Redesigning a minibinder for a Dactylosporangium sulfate transporter

The starting design was a 94-residue minibinder that laid its third and fourth helices, and the loop between them, against a sulfate transporter from Dactylosporangium (the sequence used may be just one domain). Every structure and binding outcome described here was computed, and none was measured.

Target sequence: MKDALIIDGELTVAVAAEQQARLRAFLERGTAADVDLSGVTELDTAGLQLLLVARREAAQRGITLTFHNPSRAVHDVFVMAHLDLDGAPR

Starting design: SSEKYFKFFIKFFDNGPPFFPVDDYEDPKELEEILYNALLDFLEARFKDEFSEEQAEKIARLLARDIVKAFENGDEPIFDVEELFRDIIEFLNS

Predicted structure:
């Protein structure tokens, strides 16, 4: 879990541009990226898309991206959308 | 007015929105239903057989609700709806 990118608070359209920039910069730094979602208090479809885009961008670059410890807010959105977050906890 | 909603809604589509009547809306719930049905039609027209009926309904509902909320809060979208659906399809197939 060391060197994980931690996302706290809302992950919504209101902050999506800022958080996307953080994720993109994080992905550019290495071959493995761990993102901790335990502190996410709210997730909307913009936040959902941001996570899916990050996964696609990591795959295109050969970076192993893992989403860790999804909060209830994150989990509920993925369940509602019938999506399975493949970021099993570590 | 409904023109204000339409102007906001088209920001989510690079290739132009699905058919979307421009009418006066009485409240946000009416707009949400219009957007929901437009998004379902869009999914059927552009992504036929890529989503189960249940998935399409749930994704369209979630997105319609979020778009109305973004409009009311004055938030700007950063992603195109077509790209969102493609990203979801790619995720489902991974």
């Amino acid at each position: 879990m060391k060197d994980a990118l931690i996302i706290d608070g809302e992950l919504t359209v209101a902050v999506a541009a800022e958080q996307q920039a953080r994720l993109r910069a994080f992905l550019e730094r290495g071959t493995a990226a761990d993102v901790d979602l335990s502190g996410v208090t709210e997730l909307d479809t913009a936040g959902l898309q941001l996570l899916l885009v990050a996964r696609r961008e990591a795959a295109q670059r050969g970076i192993t991206l893992t989403f860790h410890n999804p909060s209830r807010a994150v989990h509920d959105v993925f369940v509602m959308a019938h999506l399975d977050l493949d970021g099993a906890p570590r | 007015s409904s023109e204000k909603y339409f102007k906001f809604f088209i920001k989510f589509f690079d290739n132009g929105p699905p058919f979307f009547p421009v009418d006066d809306y009485e409240d946000p719930k009416e707009l949400e239903e219009i957007l929901y049905n437009a998004l379902l039609d869009f999914l059927e027209a552009r992504f036929k057989d890529e989503f189960s009926e249940e998935q399409a309904e749930k994704i369209a509902r979630l997105l319609a609700r979020d778009i109305v909320k973004a409009f009311e809060n004055g938030d700007e979208p950063i992603f195109d709806v077509e790209e969102l659906f493609r990203d979801i399809i790619e995720f489902l197939n991974s």

Helix 3 ran past the target's His82, Met80 and Thr45, while the loop rested on a patch that included target Val13, Ala16 and Leu50. Helix 4 crossed the target's Gln49, Leu52 and Arg56 and ended near its Leu83. Each new design was made from, and compared with, the best one so far, called the parent sequence.

For the E54L and D66R variant, binding was expected to be far weaker than the parent's. The binder's Glu54 had touched target His82, and its Asp66 had hydrogen-bonded to the backbone and side chain of target Thr45. Arginine might seem a better neighbor for the target's acidic Asp44, but it cannot accept hydrogen bonds as aspartate does. The variant could not be placed reliably, and neither mutation could be blamed alone.

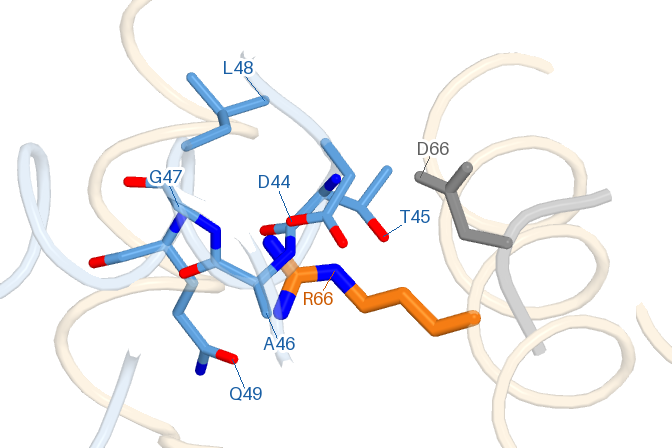
D66R, overlaid on the earlier design's pose near target Asp44 and Thr45, with the old side chain gray, the new one orange and target residues blue. Only one of the repeated predictions is pictured each time, with dashes for its possible hydrogen bonds; the text goes by what most predictions agree on, which may be fewer bonds.

With F91M, predicted affinity was about level, and the parent stayed. In helix 4, methionine kept phenylalanine's contacts with target Leu52, Arg55 and Leu83, though not Asp84. A long, flexible hydrophobic side chain could apparently stand in for the ring.

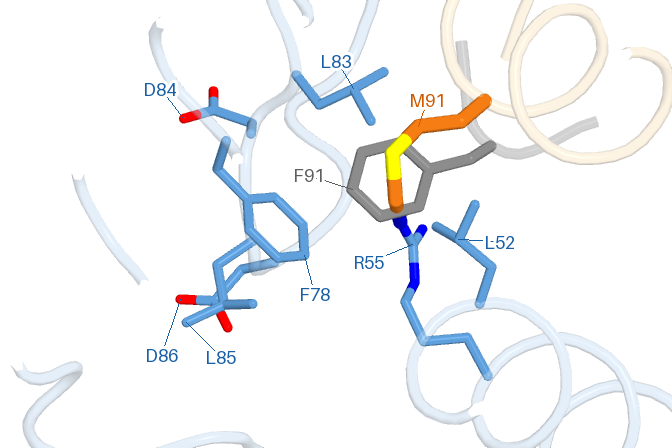
F91M beside target Leu52, Arg55, Phe78 and Leu83.

For L92N, the predicted binding verdict was strongly favorable. Near the binder's C-terminus, leucine had simply rested against target Leu83. Asparagine kept that contact and added hydrogen bonds to the backbone of target His82 and Asp84, probably pinning the helix end to that loop. Elsewhere, binder Glu83 gained a salt bridge to target Arg56. This design became the parent sequence.

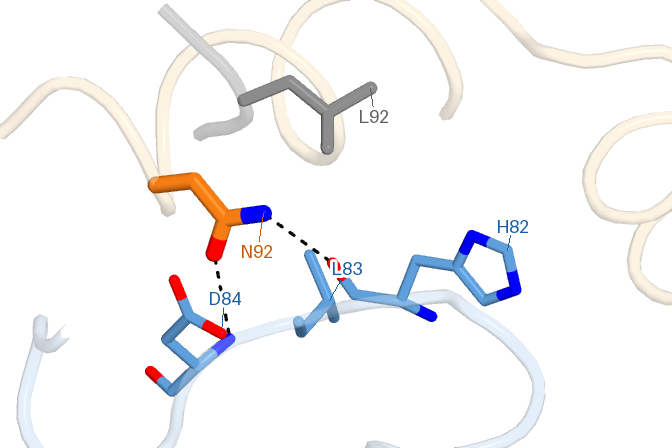
L92N beside target His82, Leu83 and Asp84.

The verdict on K69R with D87N was improved predicted binding, and both were carried forward. In helix 3, Lys69's salt bridge to target Glu42 gave way to a glancing contact from arginine. In helix 4, Asp87's salt bridge to target Arg56 was replaced by hydrogen bonds from asparagine to target Gln49 and Arg56. An amide can both donate and accept hydrogen bonds, which may suit that pair, although this design did not separate the mutations.

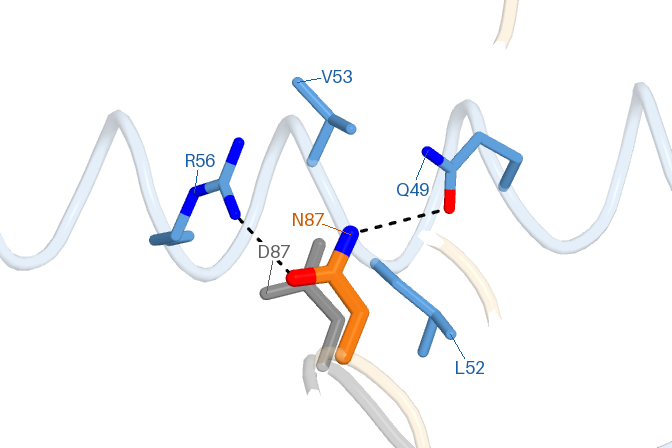
D87N among target Gln49, Leu52 and Arg56.

With E83H and F91V, binding was expected to fall far below the parent's. Binder Glu83 had paired with target Arg56, and binder Phe91 had nestled among target Leu52, Arg55, Phe78 and Leu83. No dependable pose emerged, so the lost charge and the lost bulk both remained possible causes.

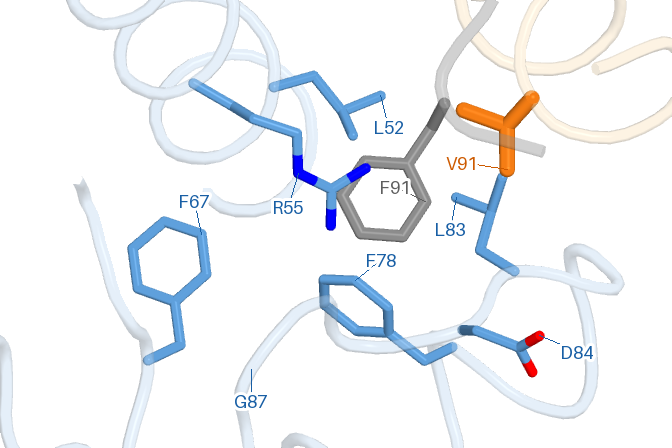
F91V with target Leu52, Arg55, Phe67, Phe78 and Leu83.

E54K registered as essentially flat in predicted affinity and was not kept. Neither glutamate nor lysine made a lasting target contact from this helix 3 position, which probably explains why reversing the charge mattered so little.

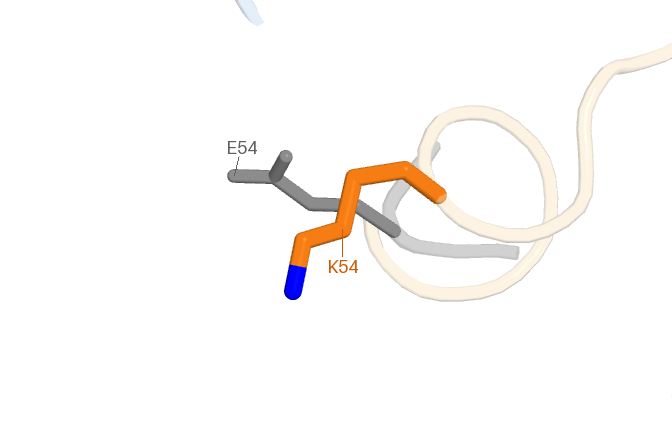
E54K, with no target residue close enough to be drawn.

For Q55M with N92Q, the computed verdict was strongly unfavorable. Binder Met55 still touched target His82 but lacked glutamine's hydrogen bond to the backbone of target Ala81. Binder Gln92, one methylene longer than asparagine, lost the bond to the target's His82 backbone and only grazed that region. Either missing bond could have contributed.

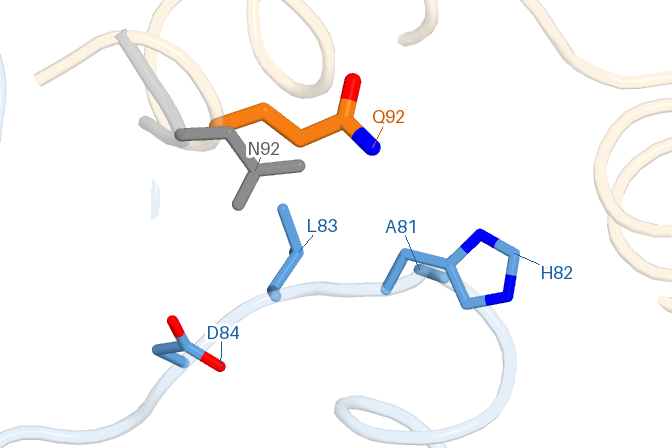
N92Q near target Ala81, His82, Leu83 and Asp84.

The verdict on F91L was sharply reduced predicted binding. Of the ring's contacts with target Leu52, Arg55, Phe78 and Leu83, leucine retained only the last. Since methionine had been tolerated in an earlier parent, the position seemed to need reach as well as hydrophobicity.

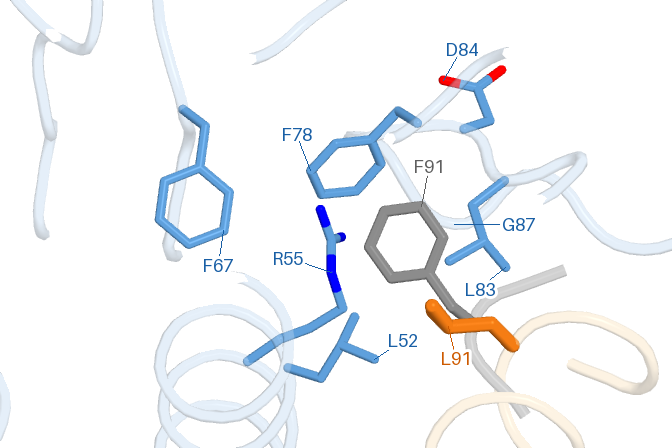
F91L among target Leu52, Arg55, Phe78 and Leu83.

For the S52N and N92E variant, binding was expected to be much weaker than the parent's. Binder position 52, in a loop, only brushed target His82 before and after. Binder Glu92 lay against target Leu83 without asparagine's hydrogen bond to the target's His82 backbone. A longer, charged side chain that cannot donate such a bond was the likelier cause, though it was not tested alone.

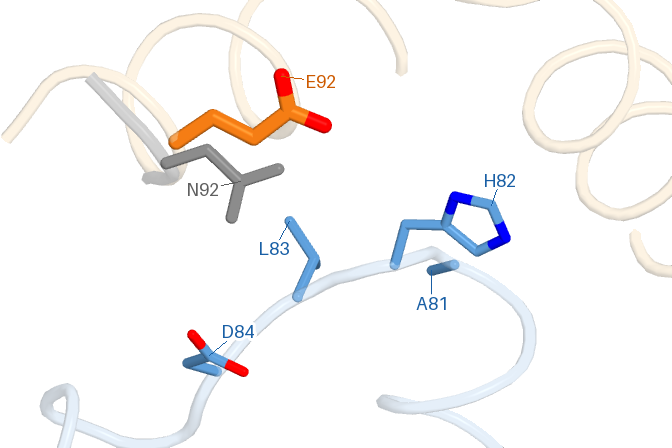
N92E near target His82, Leu83 and Asp84.

R65H with E83D moved predicted affinity up, and both joined the parent sequence. Neither arginine nor histidine at binder position 65 held a stable target contact. In helix 4, Asp83 preserved glutamate's salt bridge to target Arg56 and added a hydrogen bond to target Gln49. The shorter acid may have fitted better between them, but a contribution from His65 could not be excluded.

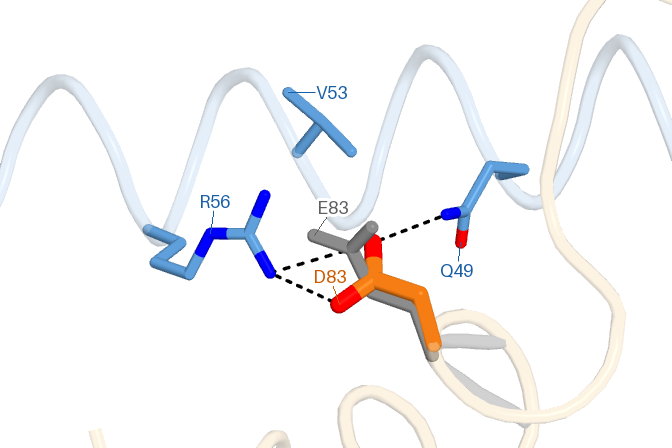
E83D with target Gln49, Val53 and Arg56.

For L84Q with N87D, the modelled binding verdict was heavily unfavorable. Binder Leu84 had lain against target Leu48 and Gln49; glutamine left Leu48 and hydrogen-bonded to the target's Thr45 backbone. Binder Asp87 formed a salt bridge with target Arg56 in place of asparagine's hydrogen bond, while binder Asp83 lost its bond to target Gln49. The new polar contacts evidently did not repay the losses.

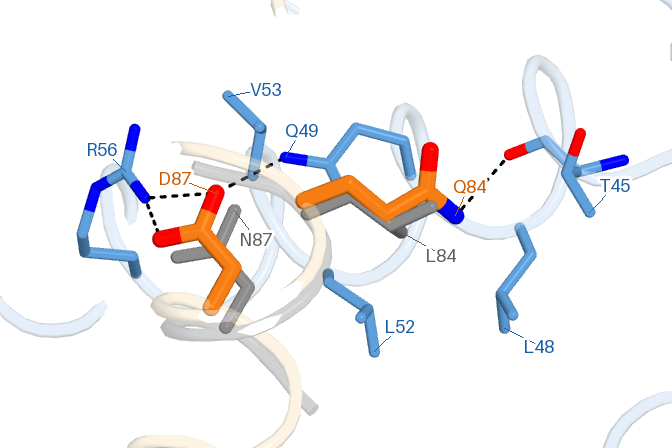
N87D and L84Q with target Thr45, Leu48, Gln49 and Arg56.

The verdict on L62M with L63M was roughly unchanged predicted binding, so the leucines stayed. Both helix 3 positions still touched target Thr45, and Met62 also reached target Val77 and Met80. Those extra contacts brought no clear benefit, perhaps because holding a flexible methionine still has a cost.

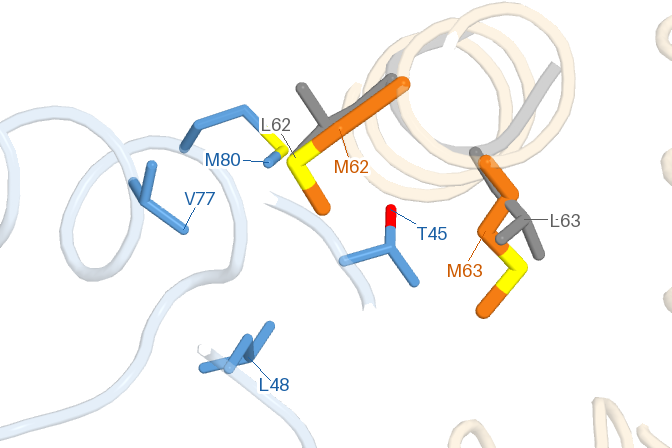
L62M and L63M near target Thr45, Val77 and Met80.

For N87D alone, binding was expected to be far weaker than the parent's. Like asparagine, aspartate hydrogen-bonded to target Gln49 and touched target Leu52. It also made a salt bridge to target Arg56, but binder Asp83 lost its links to both Gln49 and Arg56 on the target. Two acids one helical turn apart probably repelled each other and competed for partners, making a neutral amide the better companion for Asp83.

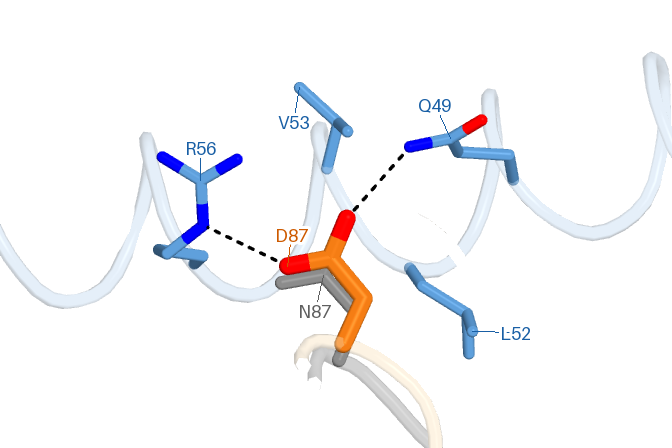
N87D among target Gln49, Leu52 and Arg56.

L84V sent predicted affinity steeply down. Valine still touched target Gln49 and hydrogen-bonded to it through the binder's backbone, but lost leucine's contact with target Leu48. Binder Phe79 shifted its contacts, and binder Asp83 let go of target Gln49. Both replacements tried at position 84 had lost target Leu48, suggesting that leucine's hydrophobic reach mattered.

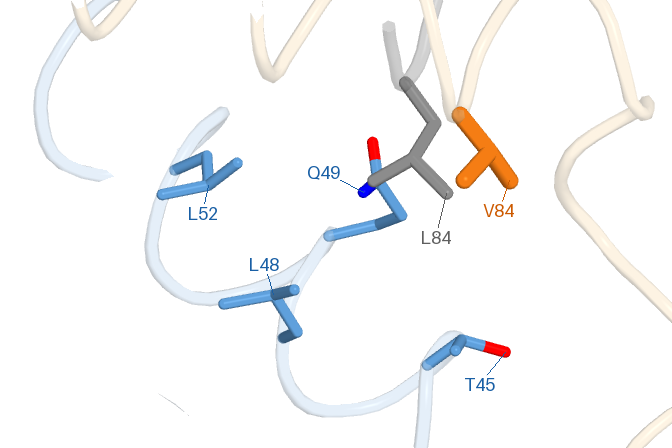
L84V beside target Thr45, Leu48, Gln49 and Leu52.

For Q55L, the predicted verdict was unfavorable. Leucine sat against target Ala81 and His82 but could not reproduce glutamine's hydrogen bond to the Ala81 backbone. Methionine had lost the same bond, and this single mutation suggested that nonpolar contact was a poor substitute.

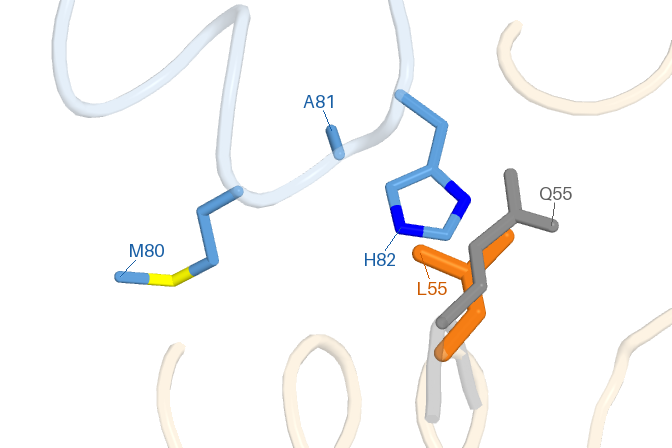
Q55L next to target Met80, Ala81 and His82.

The verdict on F91L, tried in the parent now carrying His65 and Asp83, was reduced predicted binding. Leucine touched target Arg55, Leu83 and Gly87 but gave up the ring's contacts with target Leu52, Phe67 and Phe78. Neighboring binder Asn92 also lost its hydrogen bonds to the target backbone, hinting that the ring helped position it.

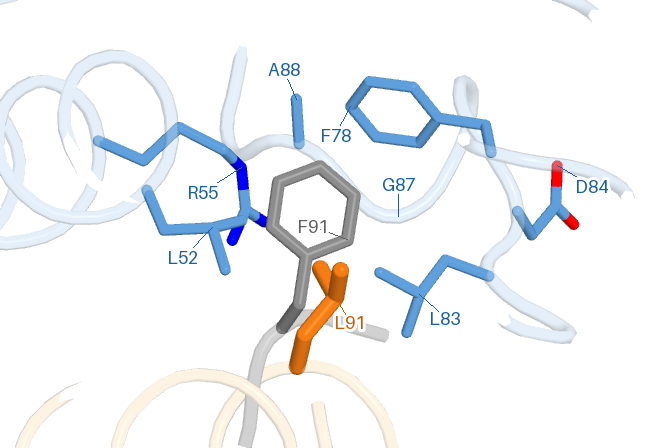
F91L near target Leu52, Arg55, Leu83 and Gly87.

For the E54F variant, binding was expected to be on par with the parent's, and the mutation was not kept. Phenylalanine settled against target His82, which glutamate had only skimmed, but added contact at this edge of the interface seemed to count for little.

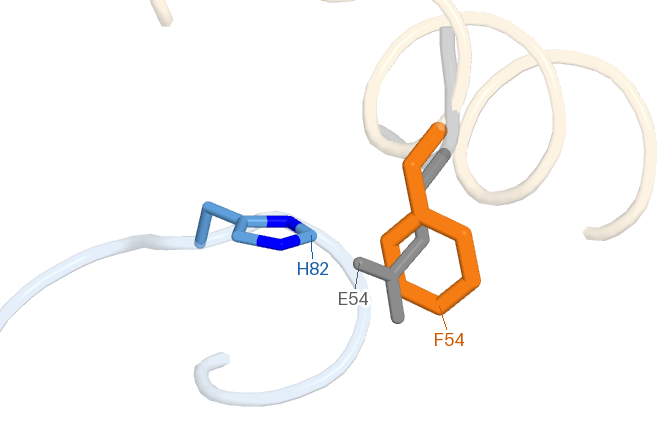
E54F beside target His82.

The best design overall carried R65H, K69R, E83D, D87N and L92N. It was predicted to bind far better than the starting design, and its interface was modelled with confidence.

Final design: SSEKYFKFFIKFFDNGPPFFPVDDYEDPKELEEILYNALLDFLEARFKDEFSEEQAEKIARLLAHDIVRAFENGDEPIFDVEDLFRNIIEFNNS

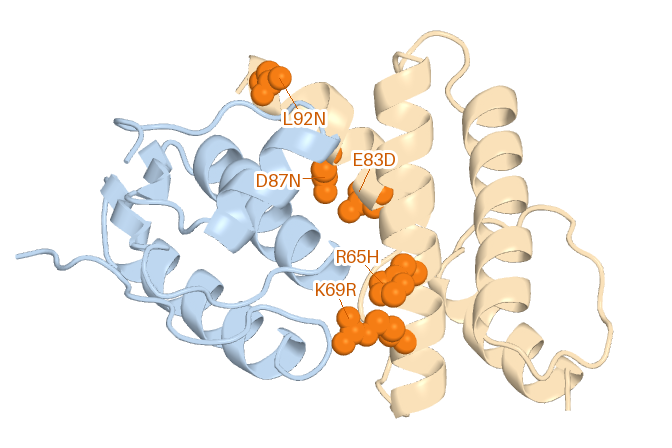
The final complex, with the target pale blue, the binder pale orange and the side chains that differ from the start as orange spheres.

The predictions favored a binder whose helix 4 combined hydrophobic anchors with short polar side chains. Position 91 needed the reach of phenylalanine, or methionine in the starting background, to span target Leu52 and Leu83. Position 84 did best with leucine against target Leu48. Asparagine at 92, the only mutation shown to help on its own, engaged the backbone of the target's His82 to Asp84 loop. Aspartate at 83 and neutral asparagine at 87 shared the target's Gln49 and Arg56.

On helix 3, the predictions favored glutamine at 55 for its bond to target Ala81 and, less certainly, aspartate at 66 for its bonds to target Thr45. Position 54 was tolerant, and methionines at 62 and 63 offered no clear gain. The changes to avoid were shorter branched side chains at 84 or 91, a second acid at 87 beside the binder's Asp83, a nonpolar residue at 55 and, probably, a longer polar side chain at 92.